The target is an RNA polymerase sigma subunit from Deinococcus, or possibly one domain of it.

Target sequence: MTSNVMISADSDAALLRTLAGSRMGGASLPTADELGQCVRPFLPVLFALADRAGVADREAAVFAMLDEVQHWCHCWESTGLPARAWVVGMAQKRLRQYQLSNQH

The site is mostly helical. It takes in the target's V45, L49 and R52, along with a stretch from T79 to L100 that includes the loop residues L81 and P82. Facing it is a 65-residue minibinder.

Starting binder: SSPRRRRRAELLARLPPRVRDSIEILGLSPSEAAAYIDFMHQKDPDLKDNEELIEVKEEFLELAA

Modelled complex:
Amino acid sequence: MTSNVMISADSDAALLRTLAGSRMGGASLPTADELGQCVRPFLPVLFALADRAGVADREAAVFAMLDEVQHWCHCWESTGLPARAWVVGMAQKRLRQYQLSNQH
Amino acid sequence: SSPRRRRRAELLARLPPRVRDSIEILGLSPSEAAAYIDFMHQKDPDLKDNEELIEVKEEFLELAA
Repeated sequence: MTSNVMISADSDAALLRTLAGSRMGGASLPTADELGQCVRPFLPVLFALADRAGVADREAAVFAMLDEVQHWCHCWESTGLPARAWVVGMAQKRLRQYQLSNQH
Repeated sequence: SSPRRRRRAELLARLPPRVRDSIEILGLSPSEAAAYIDFMHQKDPDLKDNEELIEVKEEFLELAA
């Protein structure tokens, strides 16, 4: 049976909007648990990127990617990219910088 | 095998691995791949001077038409 692997572009977009809202510092700030739940659905793809890149410390690389995503997520919606594609693009950019800093 | 699938594979082979891998992992359509390549060309300092990306982006746009 062919399954639809486009699980939830709307859900990814909602997660990024939530993350961007916490970045803007509205009336209620999310807890660390709430922030973790916003990023958790992206973790499998971020670890896959780190694995393909062959980094020695996968978790450190993924944390660097998440920092980049959190820092810039308020800019995502104006790009017109699907949320998950934007996340991957920013993560790959940061991962490249991470790899270069570890060459020495 | 489909001519469009073969053309897609040929275009992907011309991309740097981190761009190609992202398009494959995400399962992007040709129009989404073109937008993604344009984004990476703009934002990634190591890719901003890579004119092959622009050529591949335009060929993905043709494939999407």

All the structures and binding effects here are computed predictions, and none was measured in a lab. Each mutant is made by editing the best binder so far, called the parent.

Does binding survive I25R and L26V intact? On the binder's second helix, I25 rests against the target's R52, and L26 against its R84, A85 and V88. No, predicted binding weakens sharply, and no reliable pose emerges. Arginine may repel R52, and valine may be too short to fill leucine's place.

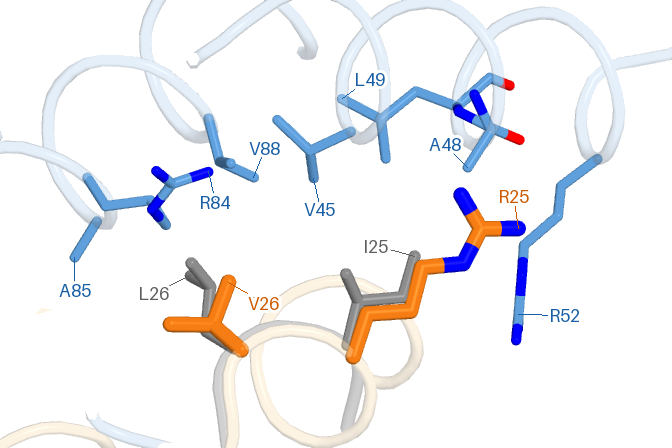
I25R and L26V on the parent's pose near target R52, R84, A85 and V88, with old side chains gray, new ones orange and target residues blue. Only one of the repeated predictions is pictured each time, with dashes for its possible hydrogen bonds; the discussion ignores those that don't recur across predictions.

Does Y36E hurt binding? Y36, on the binder's third helix, covers the target's A85 and G89. Yes, it is predicted to hurt badly, leaving the binder without a convincing placement. Those tiny target residues probably make a flat surface that suits a ring and offers a charge nothing to pair with.

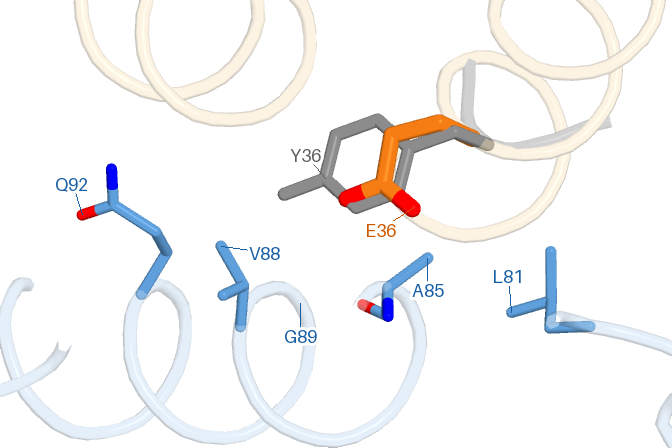
Y36E on the parent's pose, near target A85 and G89.

Imagine a mutant that differs from the parent only by L28Y and K43R. How would its affinity compare? The binder's loop residue L28 grazes target A85, and its third-helix K43 grazes target K93. Predicted affinity is far lower, with no dependable pose. Both replacements are bulkier, but such faint contacts don't explain the loss.

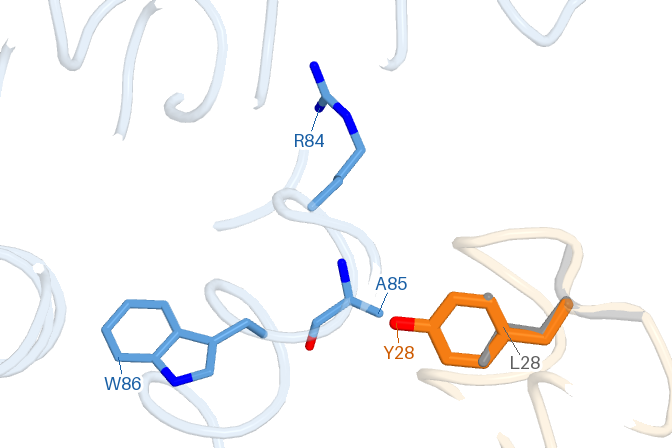
L28Y on the parent's pose, near target R84, A85 and W86.

Should we expect L26I and A35E to improve, impair or maintain binding? L26 sits against target R84, A85 and V88, while A35, on the third helix, only brushes target L81. They likely impair it severely, and the modelled placement becomes uncertain. A charge beside the greasy L81 could be costly, though the two edits aren't separated here.

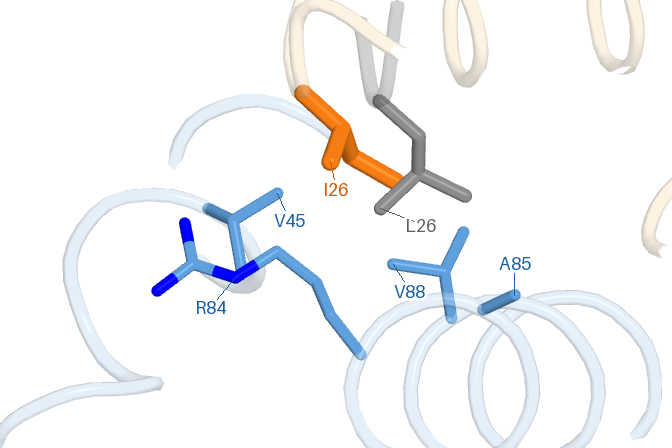
L26I near target V45, R84, A85 and V88.

Does binding hold up under F39Y and D46G? F39, on the third helix, nestles among target L81, W86, G89 and M90, and the binder's loop residue D46 forms a salt bridge with target R96. No, predicted binding falls steeply, with no trustworthy pose. Glycine gives up the salt bridge, and tyrosine's hydroxyl may sit poorly in a nonpolar pocket.

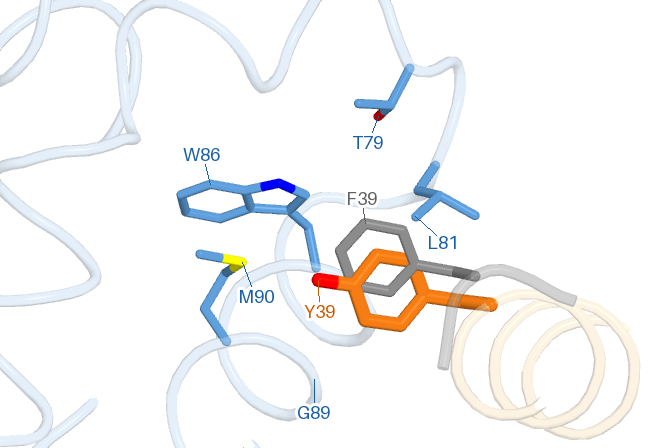
F39Y among target L81, W86, G89 and M90.

Do Y36M and D44F hurt binding? Y36 lies over target A85 and G89, while the binder's loop residue D44 just reaches target K93. Yes, the predicted damage is large, and the binder finds no clear seat. Flexible methionine may be a poor substitute for a flat ring, although the loop edit could also contribute.

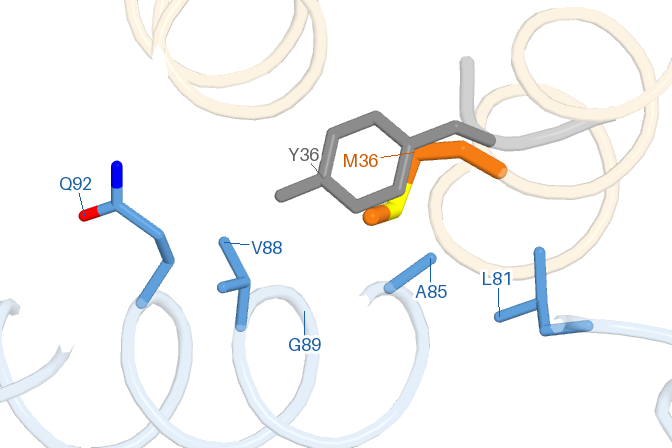
Y36M near target A85, V88 and G89.

How would affinity compare if only I25E and A35F were changed? I25 leans on target R52, and A35 has a glancing contact with target L81. Predicted affinity is lower, and the binder adopts a different pose. E25 now forms a salt bridge with target R40, while F35 lies among target L43, F47, E59, V62, F63 and L66. The new ring may favor this other, largely hydrophobic patch.

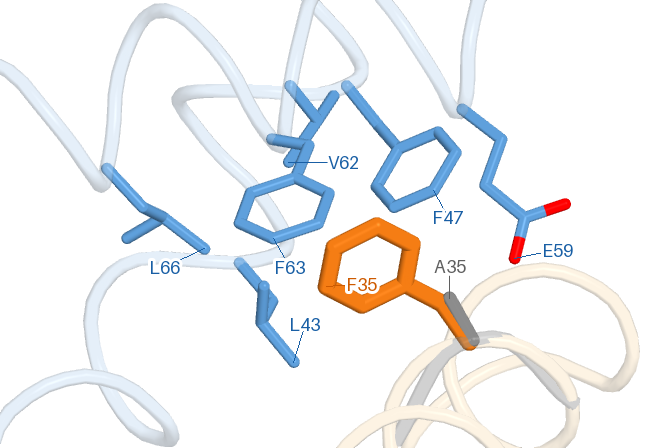
A35F near target L43, F47, V62 and F63, with the parent laid onto the mutant's pose.

Are D21G and S22A likely to improve, impair or maintain binding? On the second helix, D21 makes a salt bridge with target R52, and S22 a hydrogen bond with target Q92. They are predicted to impair it greatly, and no firm pose is found. Neither new residue can make those side-chain bonds, and glycine may also loosen the helix.

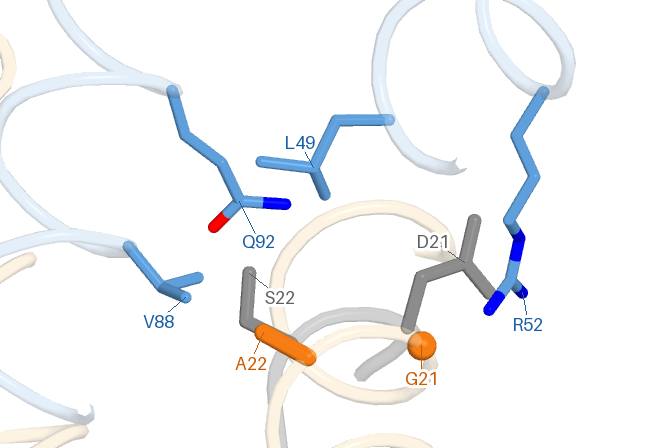
D21G and S22A near target R52 and Q92.

Does binding survive R18T intact? R18, on the second helix, has a backbone hydrogen bond with target Q92 and lies against target R96 despite their like charges. No, modelled binding is much weaker, and the pose is uncertain. Arginine's long side chain may provide packing that outweighs the repulsion, and threonine is also a poorer helix former.

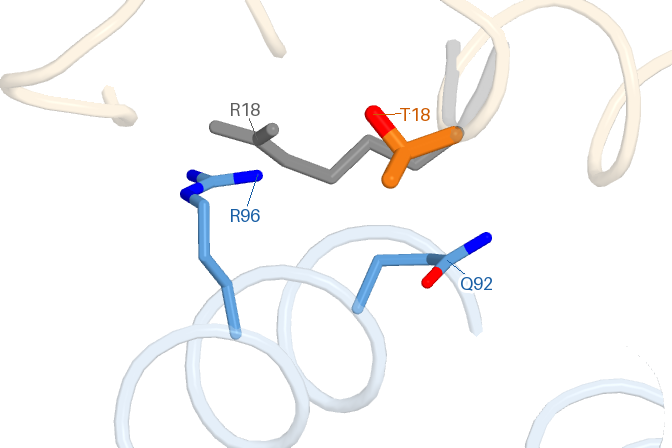
R18T beside target Q92 and R96.

Do S22Q and F39Y harm binding? S22 hydrogen-bonds to target Q92, and F39 occupies the pocket by target W86 and M90. Yes, the prediction is far worse, with no credible placement. Glutamine may be too long for serine's spot, and the added hydroxyl at binder position 39 is again a suspect.

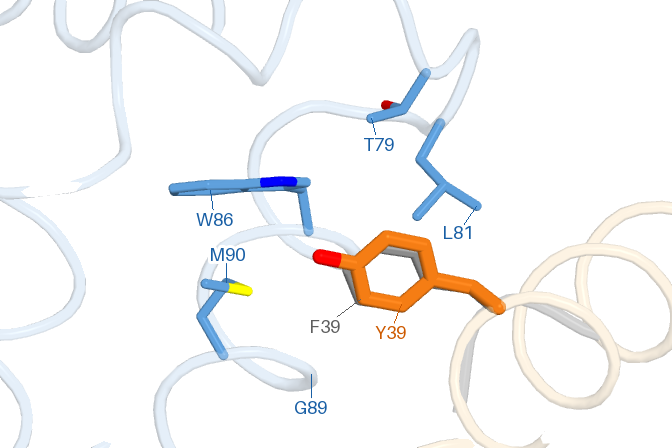
F39Y on the parent's pose, among target L81, W86 and M90.

Picture the parent with just R8A and I54P. Where would its affinity stand? R8 is on the binder's first helix and I54 on its fourth, and neither keeps a consistent contact with the target. Predicted affinity is higher, so this mutant becomes the parent. The new residues make no lasting contact either, which leaves the gain unexplained by the interface.

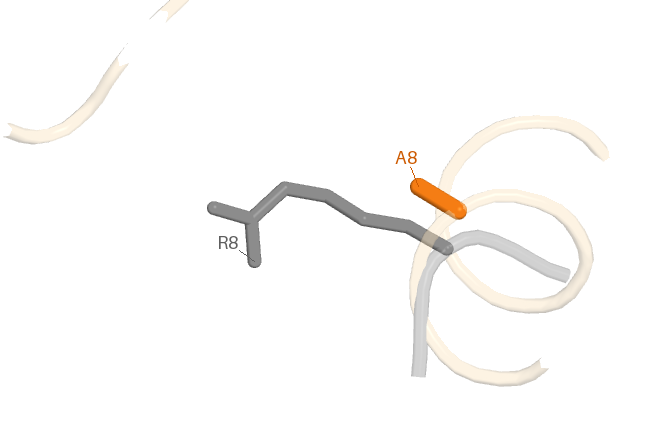
R8A, with no target residue close enough to draw.

Would S22T and D44W improve, impair or maintain binding? S22 bonds to target Q92, and D44 skims target K93. They likely impair it heavily, as the prediction no longer settles on a pose. Threonine keeps a hydroxyl, so the trouble may be its extra methyl group or the bulky tryptophan in the loop.

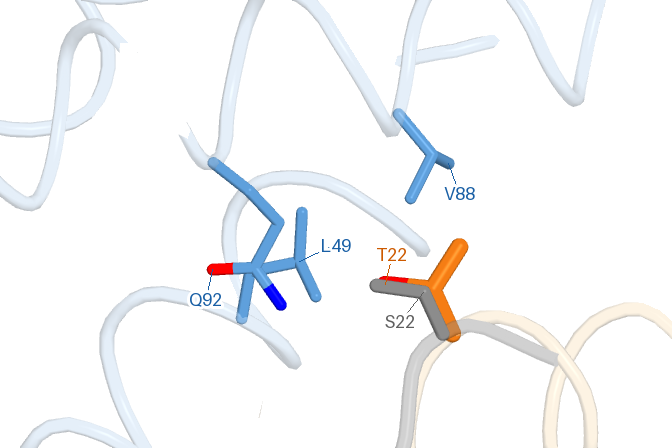
S22T on the parent's pose, near target L49, V88 and Q92.

Does binding come through Y36F intact? Y36 lies across target A85 and G89. Yes, and it is predicted to improve, so the edit joins the parent. F36 covers the same target residues. Only the hydroxyl has gone, which suggests that this surface prefers a purely nonpolar ring.

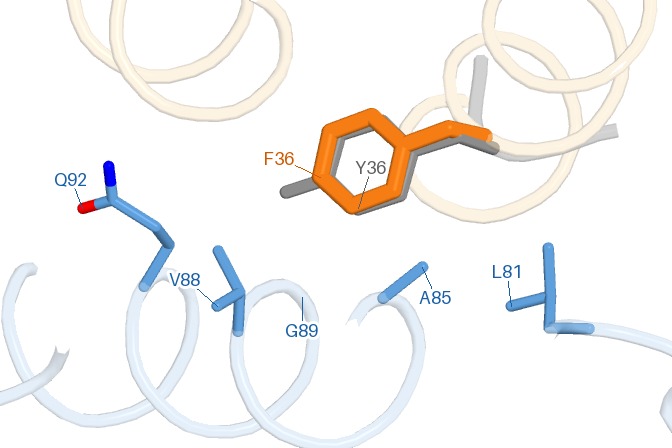
Y36F near target A85, V88 and G89.

Do S22H and L26N hurt binding? S22 is the partner of target Q92, and L26 presses on target R84, A85 and V88. Yes, computed binding suffers greatly, with no reliable pose. Histidine may crowd its neighbors, while asparagine puts a polar amide on a mostly nonpolar patch.

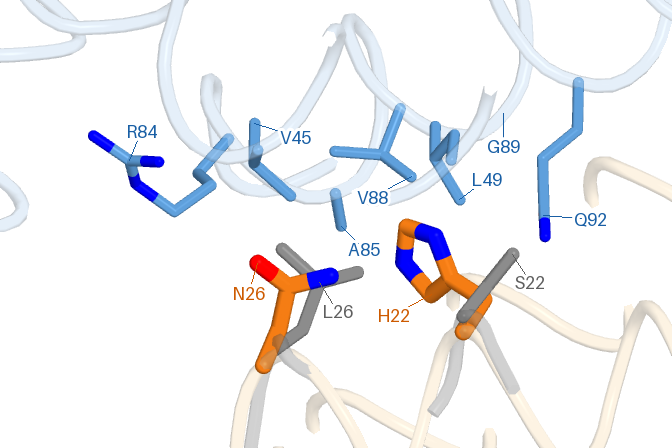
S22H and L26N near target R84, A85, V88 and Q92.

Suppose the only edits are E24H and F39Y. How would affinity compare? E24, on the second helix, hardly meets target R52, whereas F39 is tucked against target L81, W86, G89 and M90. Predicted affinity is much lower, and the placement is unresolved. Every mutant carrying F39Y has fared badly, which points to the hydroxyl, though always in company with another edit.

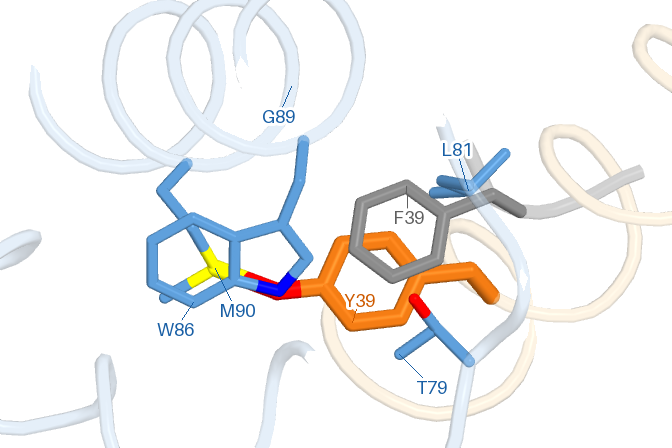
F39Y near target T79, L81, W86 and M90.

Do K43I and D49G stand to improve, impair or maintain binding? K43 lightly touches target K93, and the binder's loop residue D49 has no regular target partner. They are predicted to improve it, and both pass into the parent. I43 now packs against K93, while G49 still has no steady contact. Isoleucine plausibly removes a repulsion and rests on the hydrocarbon part of the target's lysine, though glycine may share the credit.

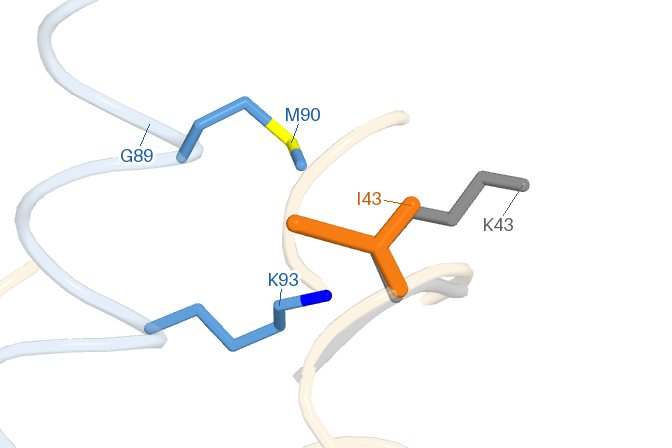
K43I near target G89, M90 and K93.

Does binding survive F36Y and I43M intact? F36 covers target A85 and G89, and I43 rests on target K93. No, predicted binding weakens, although Y36 and M43 keep those same partners. Restoring the hydroxyl probably undoes the earlier gain, so methionine's own effect is unclear.

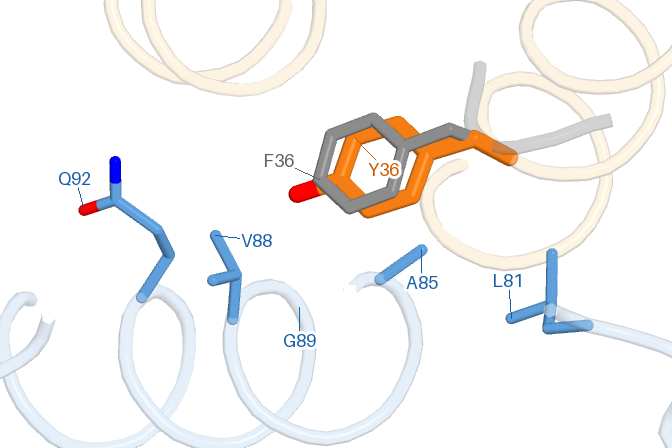
F36Y near target A85, G89 and Q92.

Do S22K and I43M set binding back? S22 hydrogen-bonds to target Q92, and I43 meets target K93. Yes, the predicted setback is large, and no convincing pose remains. Lysine is long and charged, and the results at binder position 22 fit a snug site that needs serine's size and hydroxyl together.

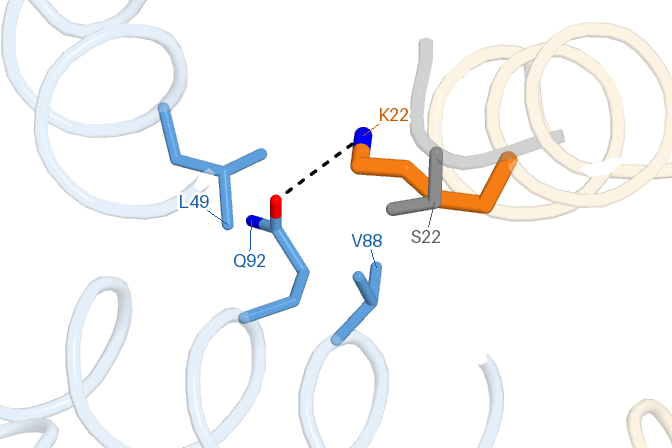
S22K near target L49, V88 and Q92.

Imagine exchanging two neighbors with I25L and L26I. How would affinity compare? I25 touches target R52, and L26 touches target R84, A85 and V88. Predicted affinity is roughly unchanged, so the parent stays. L25 shifts onto target V45, A48 and L49, while I26 keeps leucine's partners. Binder L28 now settles against target A85, and binder P45 loses its contact with target K93, so gains and losses may cancel. The tolerance of L26I here also casts suspicion on A35E in the earlier pairing.

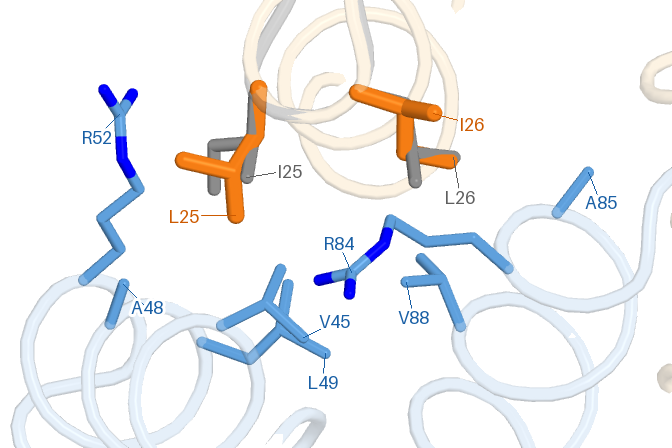
I25L and L26I near target V45, L49, R52, A85 and V88.

The best design overall carries R8A, Y36F, K43I, D49G and I54P. It is predicted to bind far better than the starting binder, and its modelled interface is a confident one.

Final binder: SSPRRRRAAELLARLPPRVRDSIEILGLSPSEAAAFIDFMHQIDPDLKGNEELPEVKEEFLELAA

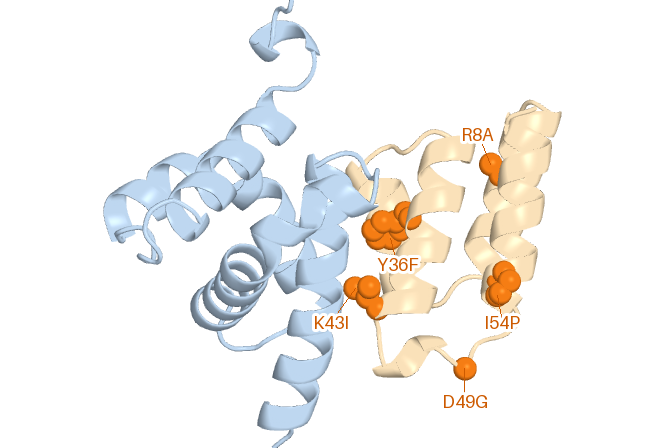
The final complex, with the target pale blue, the binder pale orange and side chains that differ from the start as orange spheres.

For this target, the predictions favor a nonpolar core on the binder's third helix. Phenylalanine at 36 covers target A85 and G89, and phenylalanine at 39 fits among target L81, W86, G89 and M90. Binder E32 and M40 add packing on target P82 and G89 respectively, while binder I43 and P45 meet target K93. On the second helix, positions 25 and 26 suit branched hydrophobic side chains, and exchanging their isoleucine and leucine makes little predicted difference.

Around that core, the predictions favor keeping the polar links: binder D21 to target R52, binder D46 to target R96, and binder S22 and R18 to target Q92. The clearest things to avoid, each seen as a single edit, are glutamate at binder position 36, threonine at 18 and, less severely, tyrosine at 36. Paired edits also argue, with less certainty, against tyrosine at 39, against replacing S22, against polar or charged residues at 25 and 26, and against a large or charged side chain at 35.